# Minibinder edits against a winged helix-turn-helix transcriptional regulator

Target, a winged helix-turn-helix transcriptional regulator: MDTMQKLSQERVEFAANMFKLLGHPLRLRIVELLDLQGEMTVTEIQTAVEEPQSTVSIYLNRMKTVGLLTSRREGNQSFYTLAEPKLRTLLDCLRGCPLDE

Starting minibinder: DDDDEEEELSEESRKILKRYMKRFRKSFLKLLKEEDLGDELADELLEAALELFRTFVIRGLLRNRNVKPSAKSFARLADYIIDVVKSLR

The predicted pose of the binder on its target:
């Protein structure tokens, strides 16, 4: 296997962290909303998933810390968006491939 | 929240979940062996991928969606997931 196709320890660890974070119903739903809508404020996300703001904020910050999301501030609002380009590819694979025969 | 949508599944759906997890595990492990990873790295990635796959399958089962992938679909999904991992950084 050449070096472009080898799975380094760092790449495996990043992928495993990404999968573990997405392996949770609420966090996965948040990521799917961002995939559909592009950019959302914390309030918009909270309203869509109908969960406490504290829970949503904790999950958004965890996903931001590992690099799955990014945010920007505008006034007193924080806007979140997907940061990892391959996250969208992963979601498409999971939604489109195996479930509708 | 880590609490367990699996508890909400019917007994029939739990049996389906077990079958799908077993098939996905087999397909993904086969591809990981082709990647010449050490056993610990392969196990780490496999278990993480299983957690993600489990979450998707349970959601499909709870939504009463037709969650019935074929054996070829498990291998294809595993292959796509490996491709995503290879494309990271």
């Amino acid at each position: 296997m050449d070096t472009m196709q080898k799975l380094s320890q760092e790449r495996v660890e990043f992928a495993a962290n990404m999968f573990k974070l997405l392996g949770h119903p609420l966090r996965l739903r948040i990521v799917e909303l961002l995939d559909l809508q592009g950019e959302m404020t914390v309030t918009e996300i909270q309203t869509a998933v109908e969960e406490p703001q504290s829970t949503v904020s904790i999950y958004l910050n965890r996903m931001k810390t590992v690099g799955l999301l990014t945010s920007r501030r505008e006034g007193n609002q924080s806007f979140y968006t997907l940061a990892e380009p391959k996250l969208r590819t992963l979601l498409d694979c999971l939604r489109g491939c195996p479930l509708d025969e | 929240d880590d609490d367990d949508e699996e508890e909400e599944l019917s007994e029939e759906s739990r049996k389906i979940l077990k079958r799908y997890m077993k098939r996905f595990r087999k397909s993904f492990l086969k591809l990981l062996k082709e990647e010449d990873l050490g056993d610990e790295l392969a196990d780490e990635l496999l278990e993480a991928a299983l957690e993600l796959f489990r979450t998707f399958v349970i959601r499909g089962l709870l939504r009463n969606r037709n969650v019935k992938p074929s054996a070829k679909s498990f291998a294809r999904l595993a292959d796509y997931i490996i491709d995503v991992v290879k494309s990271l950084r």

All structures and effects here were predicted by computation, and none was measured by experiment.

## Helix 3 and the flanking loops

The first mutant combined Glu51 to Phe with Arg89 to Leu, and it likely lost on binding to its parent, the starting design, by a wide margin. Both old side chains had only grazed the target. Phe51 settled on the target's Gly23, while Leu89 met its Val12 and hydrogen bonded through the backbone to its Arg11. However, the binder shifted and gave up packing on the target's Leu7 and Pro25, which may have outweighed those gains.

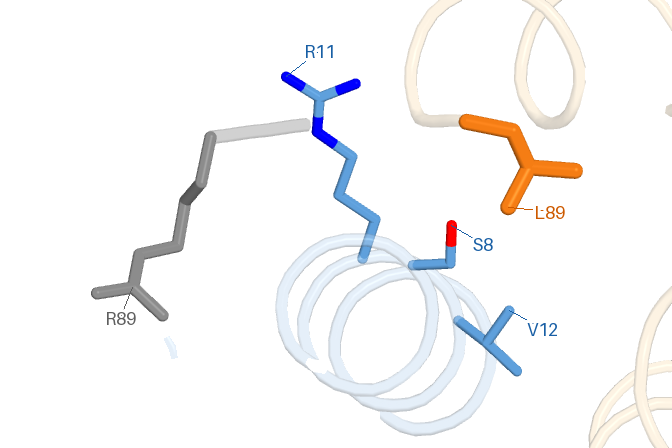
Arg89 to Leu near the target's Ser8, Arg11 and Val12, with the old binder laid onto the new pose, the old side chain gray, the new one orange and target residues blue. These views use one predicted model apiece and draw its polar contacts as dashes; some don't hold up in repeat predictions, and the text doesn't count them.

Predicted binding by the Phe56 to Trp mutant surpassed that of the parent. On helix 3, Phe56 had rested against the target's Leu28 and Leu94. Trp kept both, reached the target's Arg95 and Asp100, and hydrogen bonded to the Leu94 backbone. The indole's larger surface and its NH donor, which Phe lacks, probably explained the gain. This mutant became the parent.

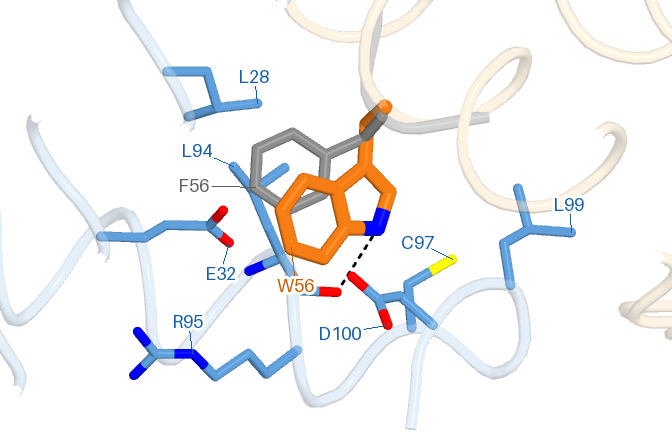
Phe56 to Trp with the target's Leu28, Leu94, Arg95 and Asp100.

The Leu37 to Phe mutant looked like a worse binder than the parent in the prediction. From a loop, Leu37 had touched the target's Leu7 and Val12, but Phe kept only Val12. The binder's Glu35 also left Leu7, and helix 3 lost some packing, suggesting that the rigid ring fitted less well.

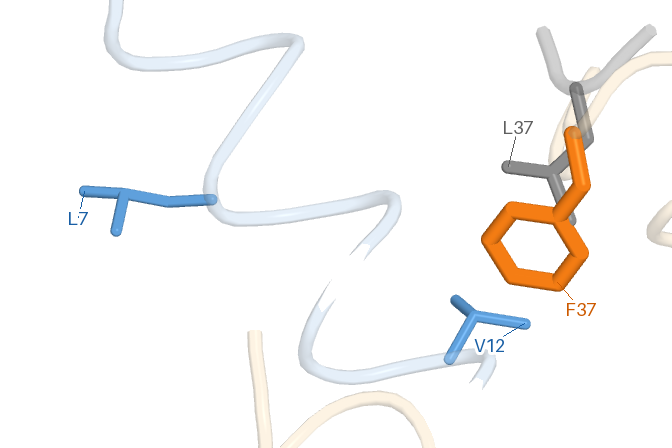
Leu37 to Phe with the target's Leu7 and Val12.

Lys68 to Arg against the parent was a tie on predicted binding, and the parent stayed. This loop lysine had no lasting target contact, and Arg merely brushed the target's Leu99, so exchanging one positive side chain for another changed little.

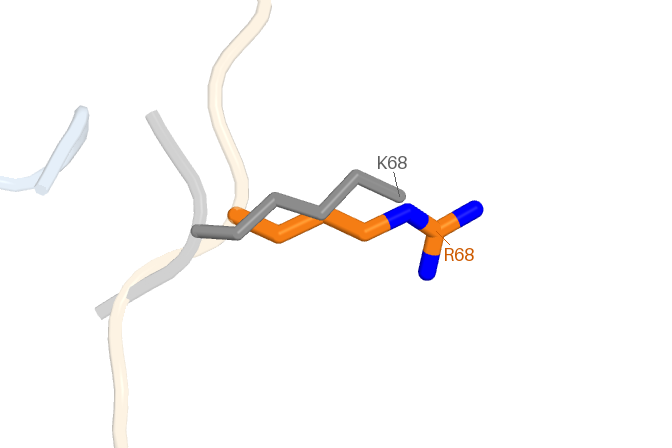
Lys68 to Arg, with no target residue close enough to be drawn.

With Asp2 to Glu, Pro69 to Phe and Arg76 to Lys, the modelled interaction was preserved, and the parent was again kept. Position 2 let go of the target's His24, and position 69 traded packing on its Leu99 for a faint touch on its Cys97. Position 76 engaged the target in neither form. A new hydrogen bond from the binder's Ser73 to the target's Pro98 backbone may have offset the losses.

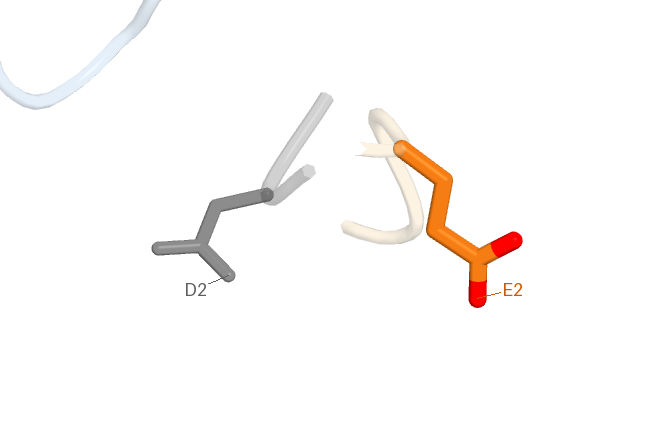
Asp2 to Glu, with the old binder laid onto the new pose and no target residue near enough to draw.

A mutant carrying Ala48 to Gly, Trp56 to Phe and Arg65 to Lys likely lost to the parent on binding. Ala48 had lain against the target's Ala16, Phe19 and Lys20, which Gly scarcely reached, and position 65 stayed clear of the target. Phe56 gave up the hydrogen bond and extra reach of Trp. Given the earlier single edit at 56, that reversal was a plausible cause.

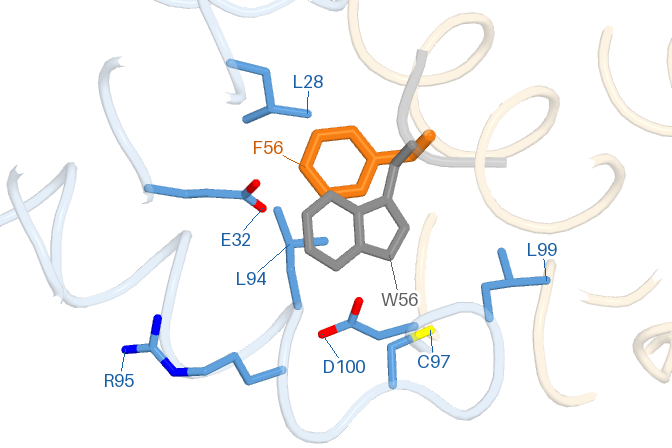
Trp56 to Phe with the target's Leu28, Leu94, Arg95 and Asp100.

## Helix 4 and the helix 3 face beside it

Computed binding by the Tyr80 to Trp mutant trailed far behind that of the parent. Tyr80, on helix 4, had covered the target's Cys93, whereas Trp lay against its Lys86 and Leu90. The binder moved, and its Leu52 came off the target's Leu90 and Leu94. The bulkier ring seemed to win its contacts at the expense of central hydrophobic packing.

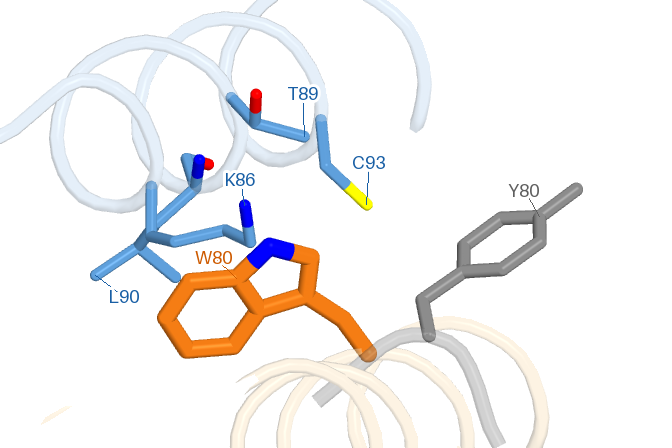
Tyr80 to Trp with the target's Lys86, Thr89, Leu90 and Cys93.

The mutant with Ala48 to Gly, Ile81 to Phe and Val84 to Ile looked like a better binder than the parent in the model. Ile81 had reached only the target's Phe19, but Phe also met its Leu90 and Leu94. Ile84 held the target's Thr89 and Leu90, as Val had. Gly48 again made little contact, while the binder's Leu45 picked up the target's Ala16. Fuller packing of this nonpolar patch was a reasonable explanation, though no edit was tested alone. All three were carried into the new parent.

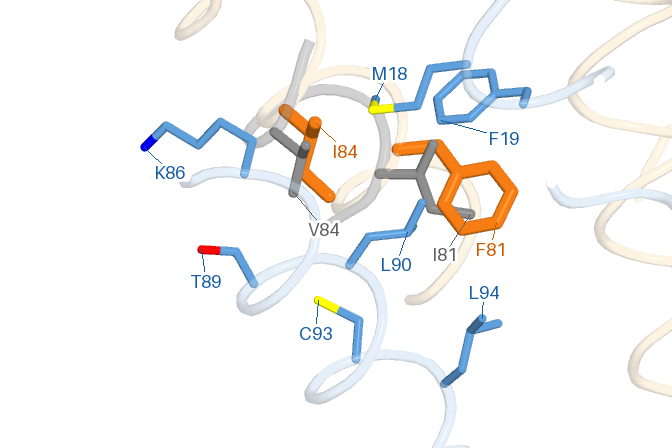
Val84 to Ile and Ile81 to Phe with the target's Phe19, Thr89, Leu90 and Leu94.

For Leu37 to Ile, Ser73 to Asn and Val85 to Asn together, the predicted advantage went heavily to the parent. Ile37 lost the target's Val12, and position 73 moved from its Pro98 to its Cys97. Val85 had packed against the target's Ala15 and Phe19, and polar Asn left both for its Arg11. A new salt bridge between the binder's Glu47 and the target's Lys20 apparently could not repay the lost nonpolar contact.

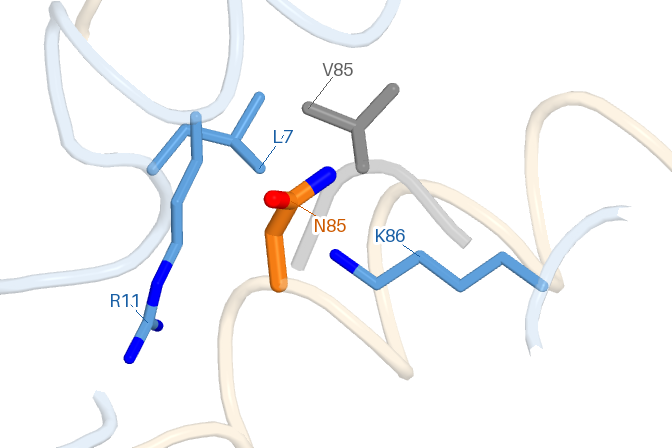
Val85 to Asn with the target's Leu7, Arg11 and Lys86, the old binder laid onto the new pose.

In the mutant with Glu5 to Ile, Ala49 to Met and Trp56 to Arg, the computed interaction was greatly weakened. Positions 5 and 49 kept their target partners, Pro25 and Phe19 respectively. Arg56 hydrogen bonded to the backbone of the target's Leu94 and Cys97 but no longer packed against its Leu28 or Arg95. A flexible, charged chain may have replaced the indole poorly, or Met49 may have crowded the interface.

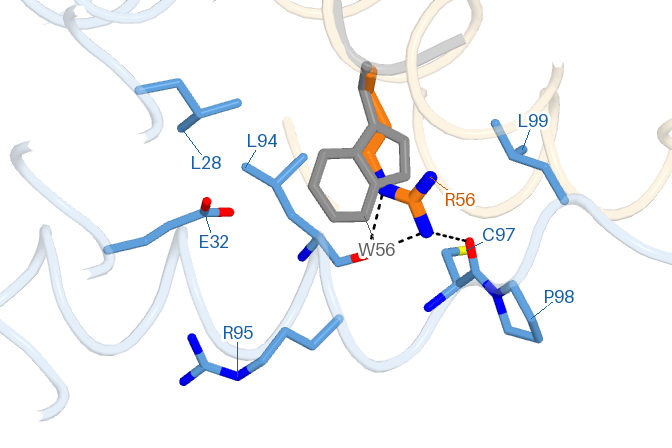
Trp56 to Arg with the target's Leu28, Leu94, Arg95 and Cys97.

Against the parent, Phe81 to His with Ile84 to Val and Val85 to Asn likely lost badly on binding. The complex could not be placed reliably, so the new contacts were unknown. The old residues had together covered the target's Ala15, Phe19, Thr89, Leu90 and Leu94. Presenting two polar groups and a shorter side chain to that largely nonpolar surface presumably undermined the fit.

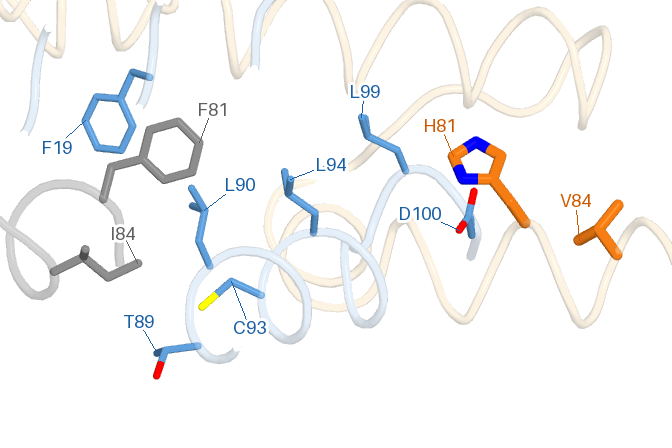
Phe81 to His and Ile84 to Val, laid onto the earlier design's pose, with the target's Phe19, Thr89, Leu90 and Leu94.

Predicted binding with Trp56 to Ile and Val57 to Tyr fell short of the parent's. Ile56 retained only packing on the target's Leu94 and could offer no side-chain hydrogen bond. Tyr57 touched the target's Leu99, as Val had. The binder also shifted, and its Leu52 left Leu94, consistent with Trp56 having anchored this end of helix 3.

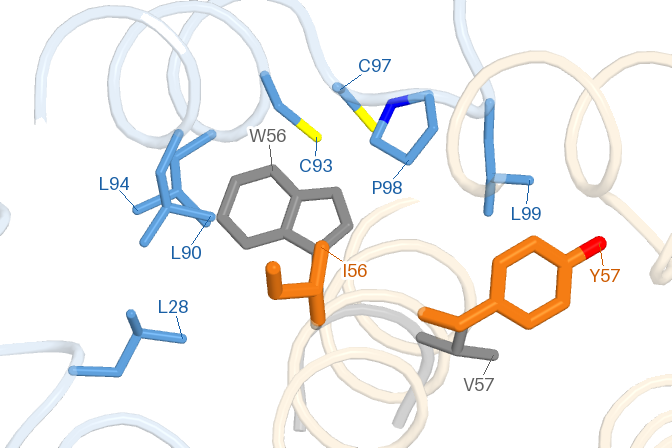
Trp56 to Ile and Val57 to Tyr with the target's Leu28, Leu94 and Leu99.

The Ile84 to Glu mutant was predicted to be a much worse binder than the parent. Ile had lain against the target's Thr89 and Leu90. Glu kept Thr89 but exchanged Leu90 for the target's Lys86, without forming a salt bridge. Partly burying an unpaired carboxylate where a hydrocarbon had sat was probably costly.

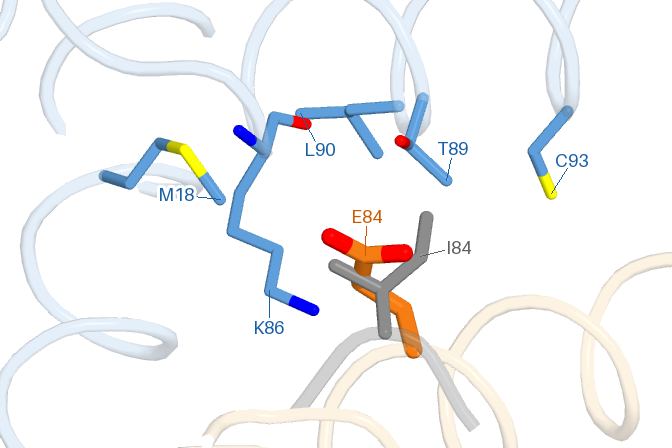
Ile84 to Glu with the target's Lys86, Thr89 and Leu90.

Asp43 to Thr with Tyr80 to Gln had the advantage over the parent in predicted binding. Position 43, on helix 3, had no stable target contact either way, and Gln80 touched the target's Cys93 just as Tyr had. The contacts did not explain the gain, and neither edit was isolated. This mutant became the parent.

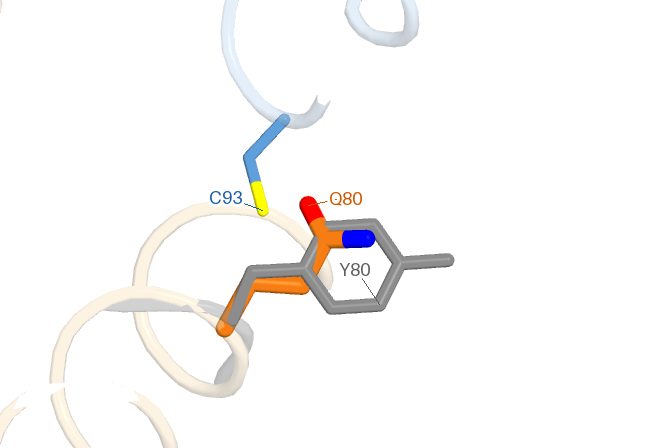
Tyr80 to Gln with the target's Cys93.

## Around the target's Leu94, Leu99 and Glu32

With Val67 to Gln, Lys68 to Gly and Leu77 to Arg, the modelled interaction was weakened. In the parent's loop, Val67 had packed against the target's Leu99 and Lys68 had made a backbone-to-backbone hydrogen bond with it. Both contacts vanished. On helix 4, Leu77 had spanned the target's Cys93, Leu94 and Cys97, while Arg held only Cys93, adding a hydrogen bond to its backbone. That bond seemed poor compensation.

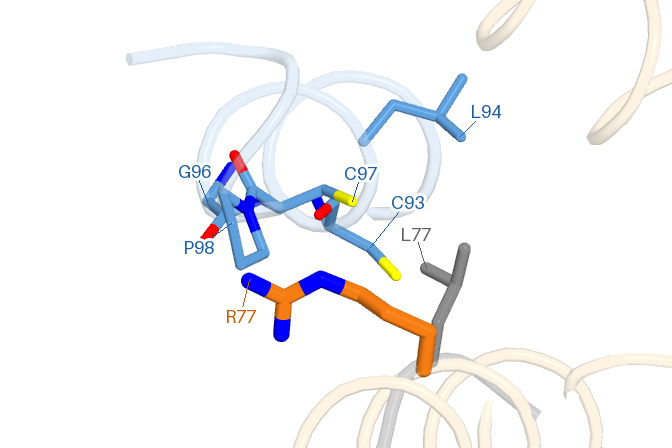
Leu77 to Arg with the target's Cys93, Leu94 and Cys97.

The mutant with Leu37 to His, Trp56 to Leu and Pro69 to Glu likely lost to the parent on binding, and by a long way. His37 lost a marginal contact with the target's Val12, and Glu69 lost packing on its Leu99. Leu56 touched the target's Leu28 and Leu94 but lacked Trp's hydrogen bond and its reach to Arg95 and Leu99. The binder shifted, with its Leu52 leaving the target's Leu90 and Leu94, so the damage probably spread beyond the edited sites.

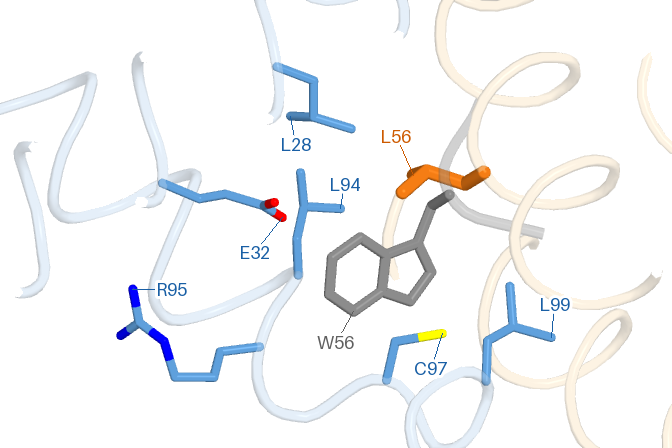
Trp56 to Leu with the target's Leu28, Leu94, Arg95 and Leu99.

Computed binding by the Arg59 to Asp mutant trailed that of the parent. Arg59, on helix 3, had formed a salt bridge with the target's Glu32. Short, negatively charged Asp made no lasting contact, so the missing charge pair was the likely cause.

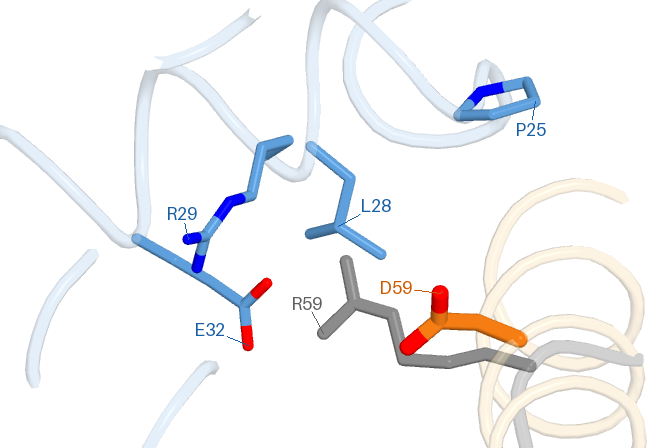
Arg59 to Asp with the target's Leu28, Arg29 and Glu32.

## Around the target's Phe19 and Arg11

The Ala49 to Val mutant looked like a worse binder than the parent in the prediction. Both side chains touched the target's Phe19, but with Val the binder moved. It gained contacts at the target's Lys6 and Leu7, while its Leu45, Val67 and Leu77 left the target's Ala15, Leu99 and Cys93 respectively. There seemed to be little room here beyond a methyl group.

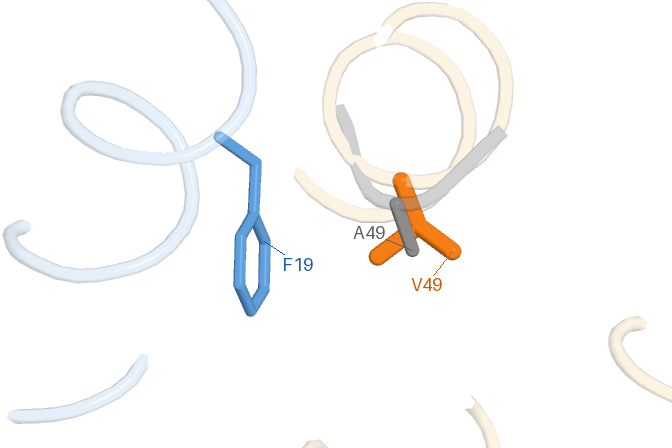
Ala49 to Val with the target's Phe19.

For Glu44 to Val with Leu88 to Trp, the predicted advantage stayed with the parent. Position 44 hardly met the target in either form. Near the binder's C-terminus, Trp88 kept Leu's backbone hydrogen bond to the target's Arg11 and its packing on Arg11, Phe14 and Lys86. It exchanged the target's Ala15 for Met18 and Glu84. These contacts did not clearly account for the loss.

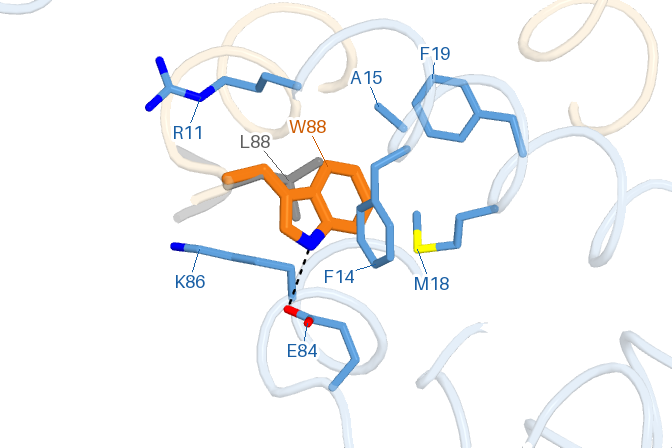
Leu88 to Trp with the target's Arg11, Phe14, Ala15, Met18, Glu84 and Lys86.

## The whole interface

The best design carried Asp43 to Thr, Ala48 to Gly, Phe56 to Trp, Tyr80 to Gln, Ile81 to Phe and Val84 to Ile. It was predicted to bind far better than the start, with a confidently modelled interface.

Final sequence: DDDDEEEELSEESRKILKRYMKRFRKSFLKLLKEEDLGDELATELLEGALELFRTWVIRGLLRNRNVKPSAKSFARLADQFIDIVKSLR

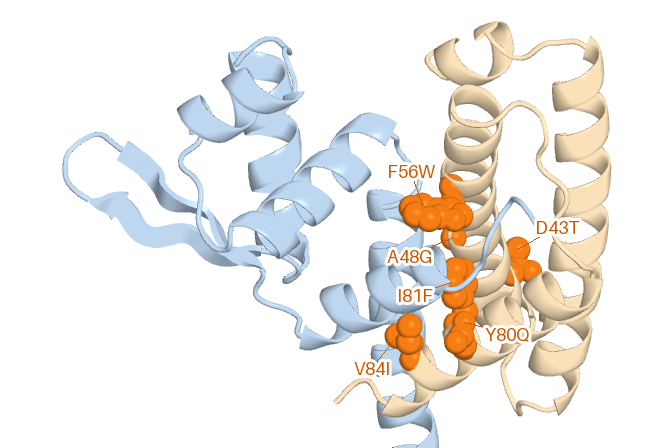
The final complex, with the target pale blue, the binder pale orange and side chains that differ from the start as orange spheres.

The predictions favored a closely fitted nonpolar face on helices 3 and 4. The binder's Leu45, Leu52, Leu77, Phe81, Ile84 and Val85 covered the target surface around Ala15, Phe19, Leu90 and Leu94, with a small Ala at binder position 49. Trp was preferred at 56, where it combined broad packing with a hydrogen bond to the target's Leu94 backbone. At the margins, the favored design paired Arg59 with the target's Glu32, laid Val67 and Pro69 against its Leu99, and set Leu88 beside its Arg11 and Phe14. Binder position 80 did not need an aromatic ring.

The predictions argued against extra bulk at binder positions 37, 49 and 80, and against negative charge at 59 or 84. Polar residues at 77, 81 and 85 also fared poorly, though only alongside other edits. New contacts at the edges did not pay when the binder shifted and loosened its central packing.